Client: The target is a bacterial Rrf2 family transcriptional regulator.

Target sequence: MRVSAKAEYACRAVLELTRYHDKAEVIHISDIAVRQSIPEKYLVQILLQLQRAGLVRSKRGATGGYSLARAPGEISLGDVIRAMDGALISVESLSGDAEITDQLSGQHVLKDVWMGVQEKLGEIMDGITFEDISRQAQKSLSMYYI

Starting minibinder: SLSLKEIIEMMLEGVKNGDKKLFNRALKHFQRLVEEDDEVPDDILLEVAEMFVELHEKYFGGLDDDQ

Consultant: All structures and changes in binding described here are predictions, not measurements.

Client: What happens with L27->K + D42->Y?

Consultant: Binder L27, in helix 2, rests against target E40 and K41. Binder D42, in helix 3, hydrogen-bonds to target Q51 and forms a salt bridge with R60. The variant ranks worse than the start and is dropped. It has no reliable pose, but losing the charge pair with target R60 may contribute.

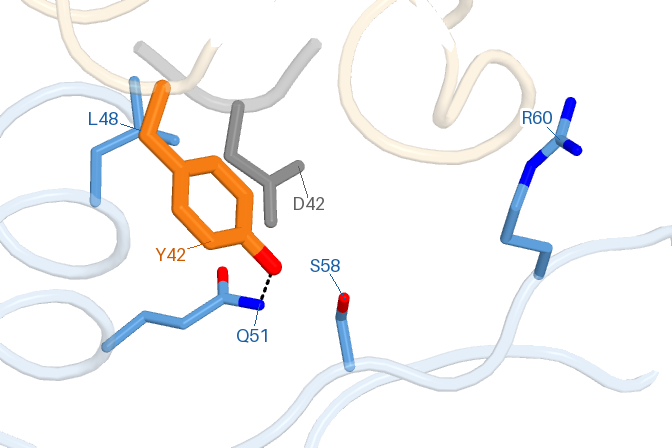
D42->Y near target Q51 and R60, with the old side chain gray, the new one orange and target residues blue. Throughout, dashed lines are the polar contacts of just the one model drawn; only those that persist from model to model count as bonds in the text.

Client: What about L45->K + E50->D?

Consultant: Both sit in helix 3, where L45 touches target L48 and E50 touches target Q45. The pair is predicted to boost binding and becomes the best design so far. The shorter D50 hydrogen-bonds to target Q45, while K45 still touches target L48, though its charge lies near target R60. The new bond may outweigh that repulsion, but neither edit is tested alone.

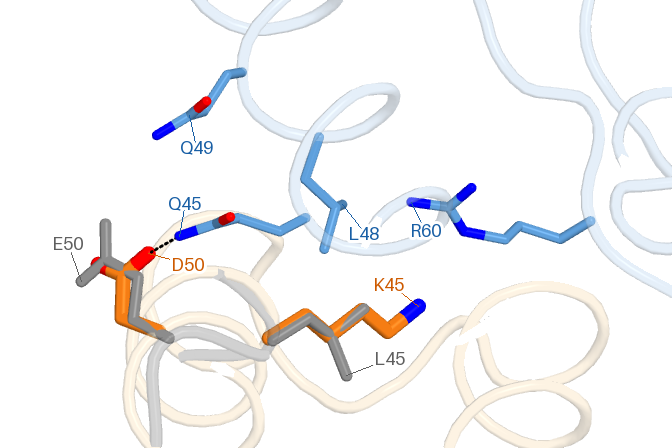
L45->K + E50->D beside target Q45, L48 and R60.

Client: Building on that, how does Q31->I fare?

Consultant: Binder Q31, in helix 2, lies against target I29 and V44. Isoleucine outperforms it in silico and is carried forward. It keeps both contacts and adds target E40, while binder E35 gains a hydrogen bond to target H28. A branched hydrocarbon probably suits this largely nonpolar patch better than an amide.

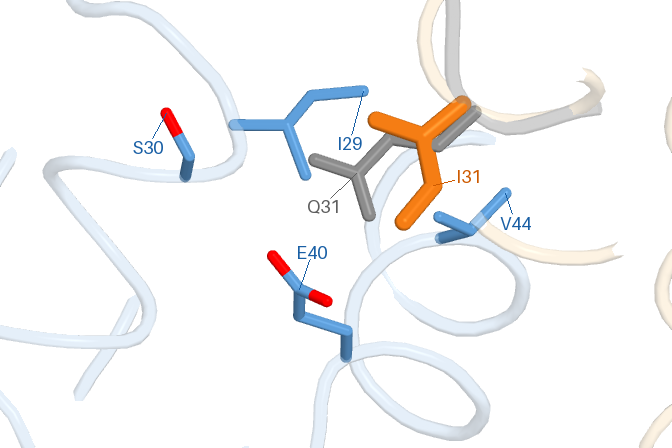
Q31->I among target I29, E40 and V44.

Client: And E35->L + V53->L?

Consultant: Binder E35, in helix 2, hydrogen-bonds to target H28 and the backbone of I29. Binder V53, in helix 3, meets target Y42 and Q45. This variant ranks far worse than the best design so far. L35 adds contacts with target G65 and Y66 but loses both hydrogen bonds, and L53 additionally reaches target K41. The lost bonds are a likely cost, although extra bulk at 53 could also matter.

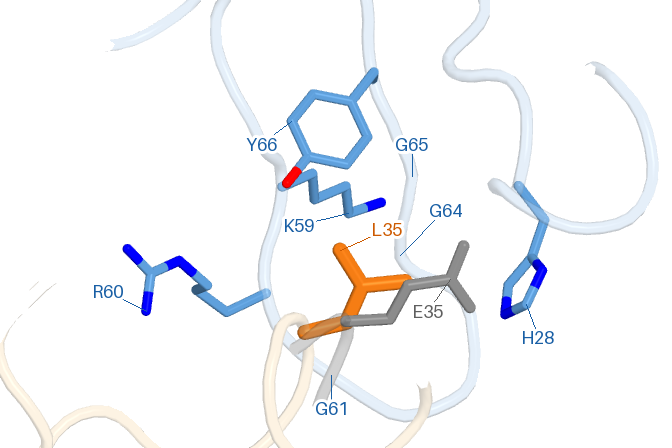
E35->L near target H28, G61, G65 and Y66.

Client: What does V34->T + L46->M do?

Consultant: Binder V34, in helix 2, touches target I29, and its backbone hydrogen-bonds to target R60. Binder L46, in helix 3, covers target L48, Q49 and R52. The edits are predicted to diminish binding sharply, so neither stays. T34 only grazes the target, M46 loses target R52, and binder K45 leaves target L48. Looser packing along both helices is a plausible cause.

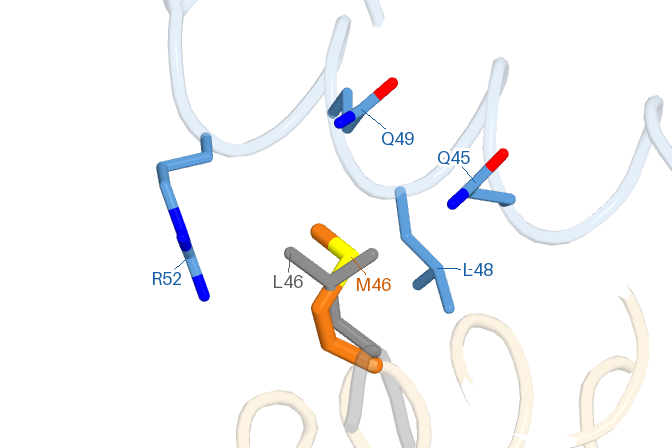
L46->M beside target L48, Q49 and R52.

Client: How about A49->Y + E57->M?

Consultant: In helix 3, the small A49 sits against target Q45, and E57 hydrogen-bonds to target Y42. The variant underperforms badly in silico and cannot be placed reliably on the target. Tyrosine may be too large for the space, and methionine cannot replace a carboxylate's hydrogen bonding, but there are no contacts to confirm either idea.

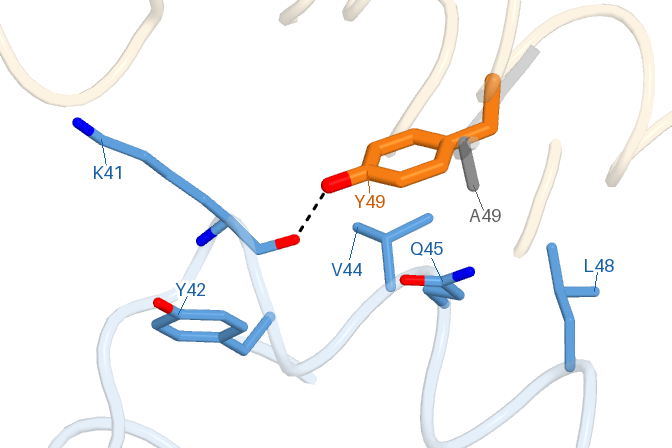
A49->Y near target Y42, V44 and Q45.

Client: What comes of L27->Y by itself?

Consultant: In the best design so far, L27 touches target K41. Predicted binding is essentially unchanged, so leucine stays. The tyrosine contacts target E40, K41 and V44 and hydrogen-bonds to the E40 backbone, but binder I31 loses target V44. The gains and the loss may cancel.

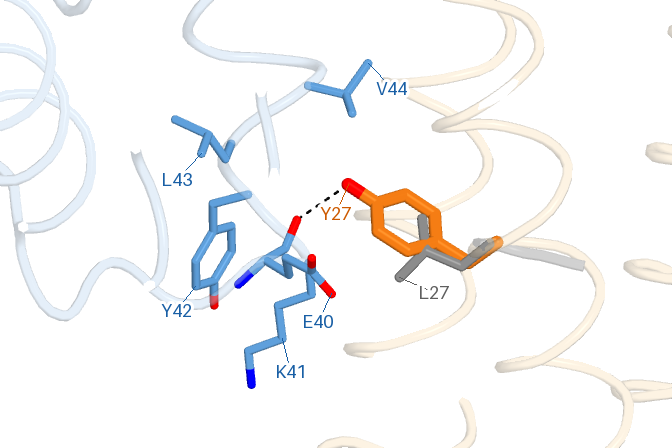
L27->Y alongside target E40, K41 and V44.

Client: And L33->F?

Consultant: Binder L33, in helix 2, has no lasting contact with the target. The variant ranks about the same and is not kept. Phenylalanine also stays off the target, which probably explains the indifference, despite small contact gains at binder V34 and E36.

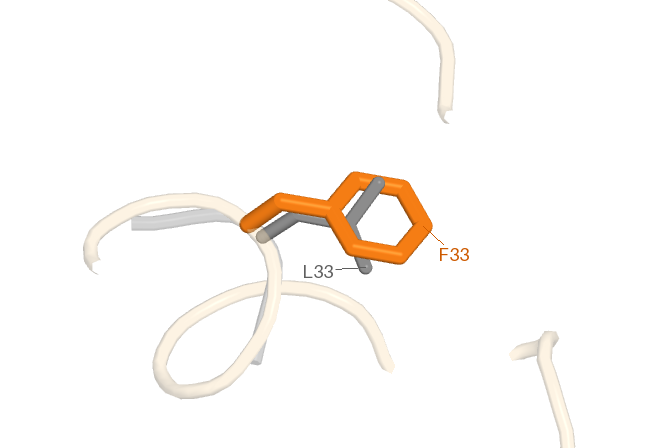
L33->F, with no target residue close enough to draw.

Client: What is the prediction for E35->F?

Consultant: This replaces the glutamate bonded to target H28 and the I29 backbone. It is predicted to diminish binding greatly. The ring contacts target H28, I29, G64, G65 and Y66, and the backbone bond to target G61 survives, but both side-chain hydrogen bonds vanish. As with leucine, broader packing apparently cannot replace those polar bonds, and here the edit stands alone.

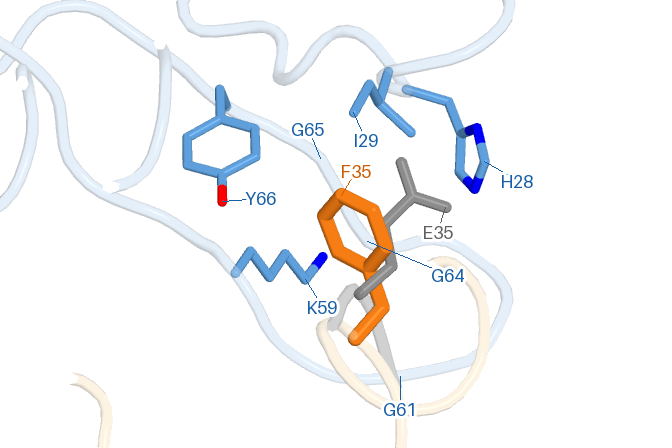
E35->F among target H28, I29, G64, G65 and Y66.

Client: How does V53->F compare?

Consultant: Binder V53 nestles against target Y42 and Q45. With phenylalanine, the design ranks far worse. The ring keeps target Y42 but loses Q45, suggesting that it is too bulky to sit where valine does.

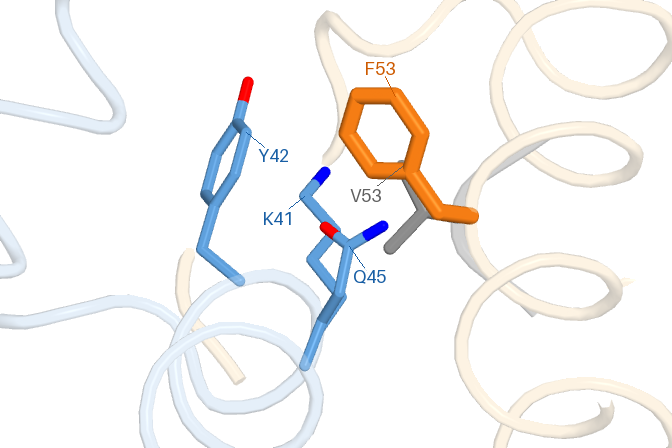
V53->F near target K41, Y42 and Q45.

Client: What about K21->E + I31->V + D37->S?

Consultant: Binder K21, in helix 2, has no stable target contact, I31 touches target I29, E40 and V44, and loop residue D37 brushes target R60. The combination underperforms in silico and is set aside. S37 gains a backbone hydrogen bond to target R60, but V31 no longer reaches target V44. Reduced nonpolar coverage could be responsible, though the charge edits are not ruled out.

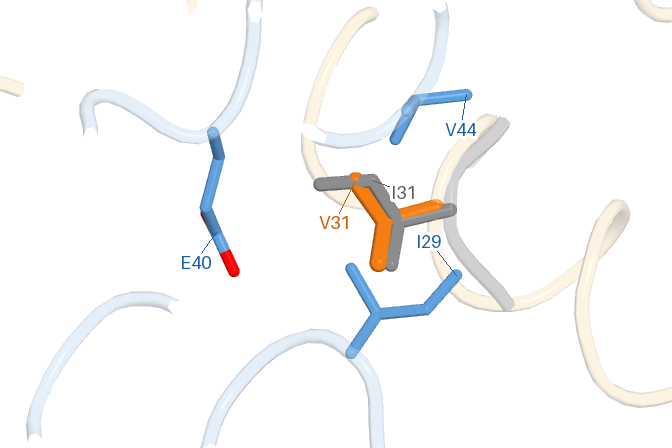
I31->V beside target I29, E40 and V44.

Client: And K28->R + I31->W + L46->W?

Consultant: Binder K28, in helix 2, forms a salt bridge with target E40. Binder I31 covers target I29, E40 and V44, while L46 lies on target L48, Q49 and R52. The variant ranks far worse, and no dependable pose emerges. Two tryptophans may overcrowd the interface, but the edits cannot be judged separately.

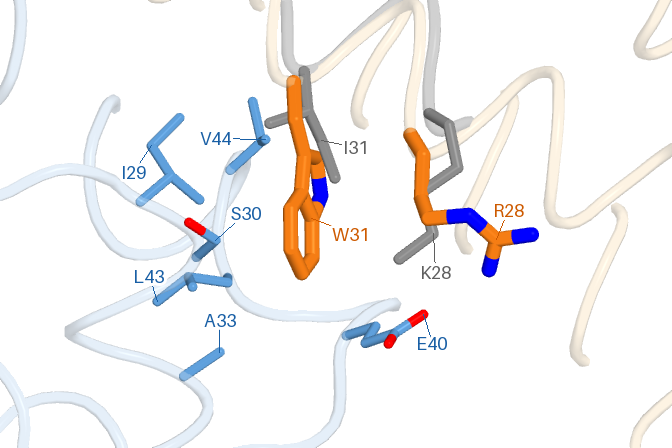
K28->R + I31->W near target I29, E40 and V44.

Client: What happens with L33->F + V34->E + L63->A?

Consultant: Binder V34 touches target I29 and bonds through its backbone to target R60. Neither L33 nor loop residue L63 holds a target contact in the best design so far. Together the edits are predicted to boost binding, and all three are carried forward.

E34 keeps the backbone bond, adds a salt bridge to target R60 and a hydrogen bond to target Y66, and lies against target V44, L48 and Y66. Binder K45 loses target L48, while F33 and A63 remain off the interface. Glutamate is the likeliest contributor, since its carbon stem suits the nonpolar surface and its charged tip finds polar partners. L33->F alone is neutral, but neither of the other edits is isolated.

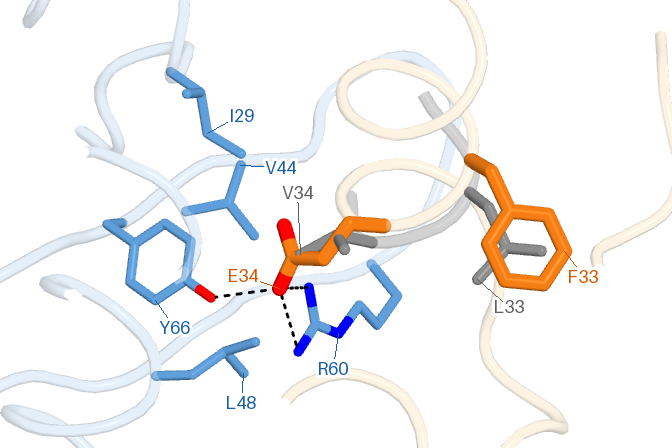
L33->F + V34->E with target V44, L48, R60 and Y66.

Client: From there, what does L27->E + D42->N + E57->Y do?

Consultant: Binder L27 touches target E40 and K41, D42 engages target L48, Q51 and R60, and E57 hydrogen-bonds to target Y42. In silico, the variant underperforms by a wide margin. Its pose is uncertain, so the reasons are only chemical guesses: E27 could repel target E40, and neutral N42 cannot form the salt bridge to target R60.

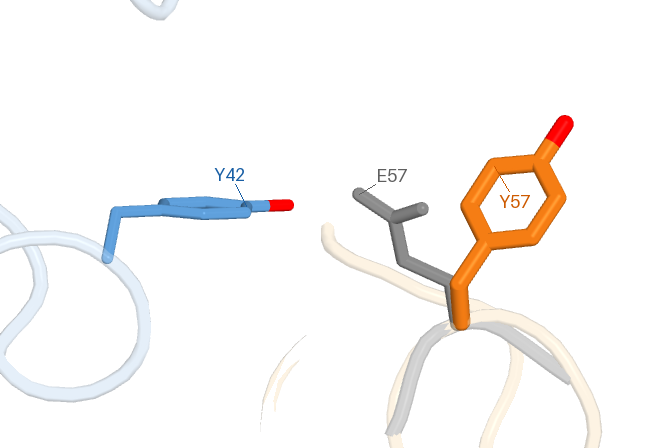
E57->Y near target Y42, with the variant laid onto the earlier design's pose.

Client: How about K28->R + V53->T?

Consultant: Binder K28 pairs with target E40, and V53 contacts target Y42 and Q45. This ranks worse than the best design so far. R28 only skims target E40, while T53 keeps its packing and adds hydrogen bonds to target Q45 and the K41 backbone. Those bonds may not repay the lost salt bridge or the cost of burying a hydroxyl.

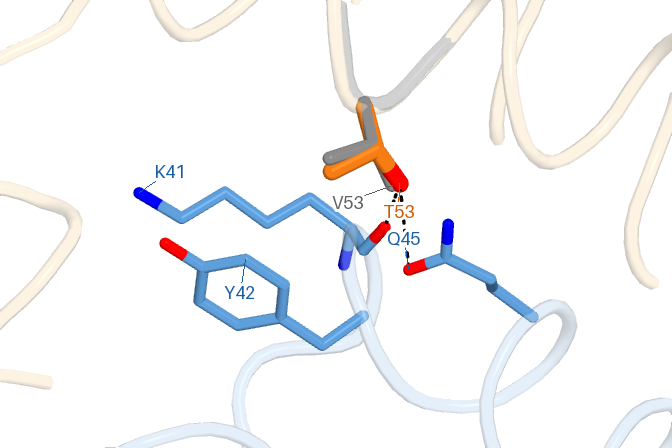
V53->T beside target K41, Y42 and Q45.

Client: And D38->E + E57->L?

Consultant: Binder D38, in the loop, rests against target R60, and E57 hydrogen-bonds to target Y42. The pair is predicted to diminish binding and is not kept. E38 preserves its contact, whereas L57 loses the hydrogen bond and hardly reaches target Y42, making it the more likely cause.

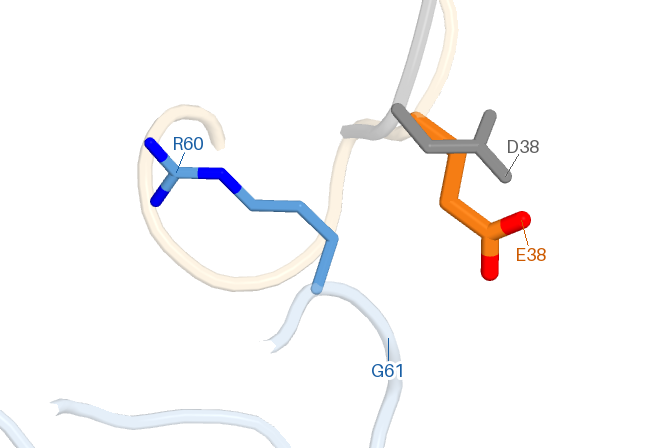
D38->E near target R60 and G61.

Client: Which design is best overall?

Consultant: The one carrying Q31->I + L33->F + V34->E + L45->K + E50->D + L63->A. It ranks far better than the start, and its interface is predicted with confidence.

Final sequence: SLSLKEIIEMMLEGVKNGDKKLFNRALKHFIRFEEEDDEVPDDIKLEVADMFVELHEKYFGGADDDQ

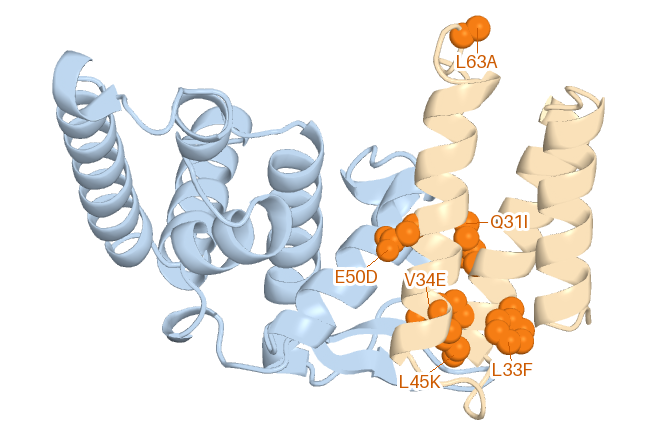
The whole final complex, with the target pale blue, the binder pale orange and side chains that differ from the start as orange spheres.

Client: What does this target want from a binder?

Consultant: The predictions favor two helices that combine compact nonpolar side chains with well-placed acidic ones. On binder helix 2, they favor isoleucine at 31 against target I29 and V44, glutamate at 34 for target R60 and Y66, and glutamate at 35 for target H28 and the I29 backbone. Lysine at 28 supplies a partner for target E40, and position 27 accepts leucine or tyrosine.

On helix 3, the favored design has aspartate at 42 for target Q51 and R60, aspartate at 50 for target Q45, and glutamate at 57 for target Y42. Binder L46, A49 and V53 provide the close packing between them.

The predictions argue against trading the polar bonds at 35 or 57 for hydrophobic contact, and against large aromatics at 31, 46, 49 or 53. Single edits support the preference for I31, E35 and V53, while the other preferences rest on combined edits and are less certain.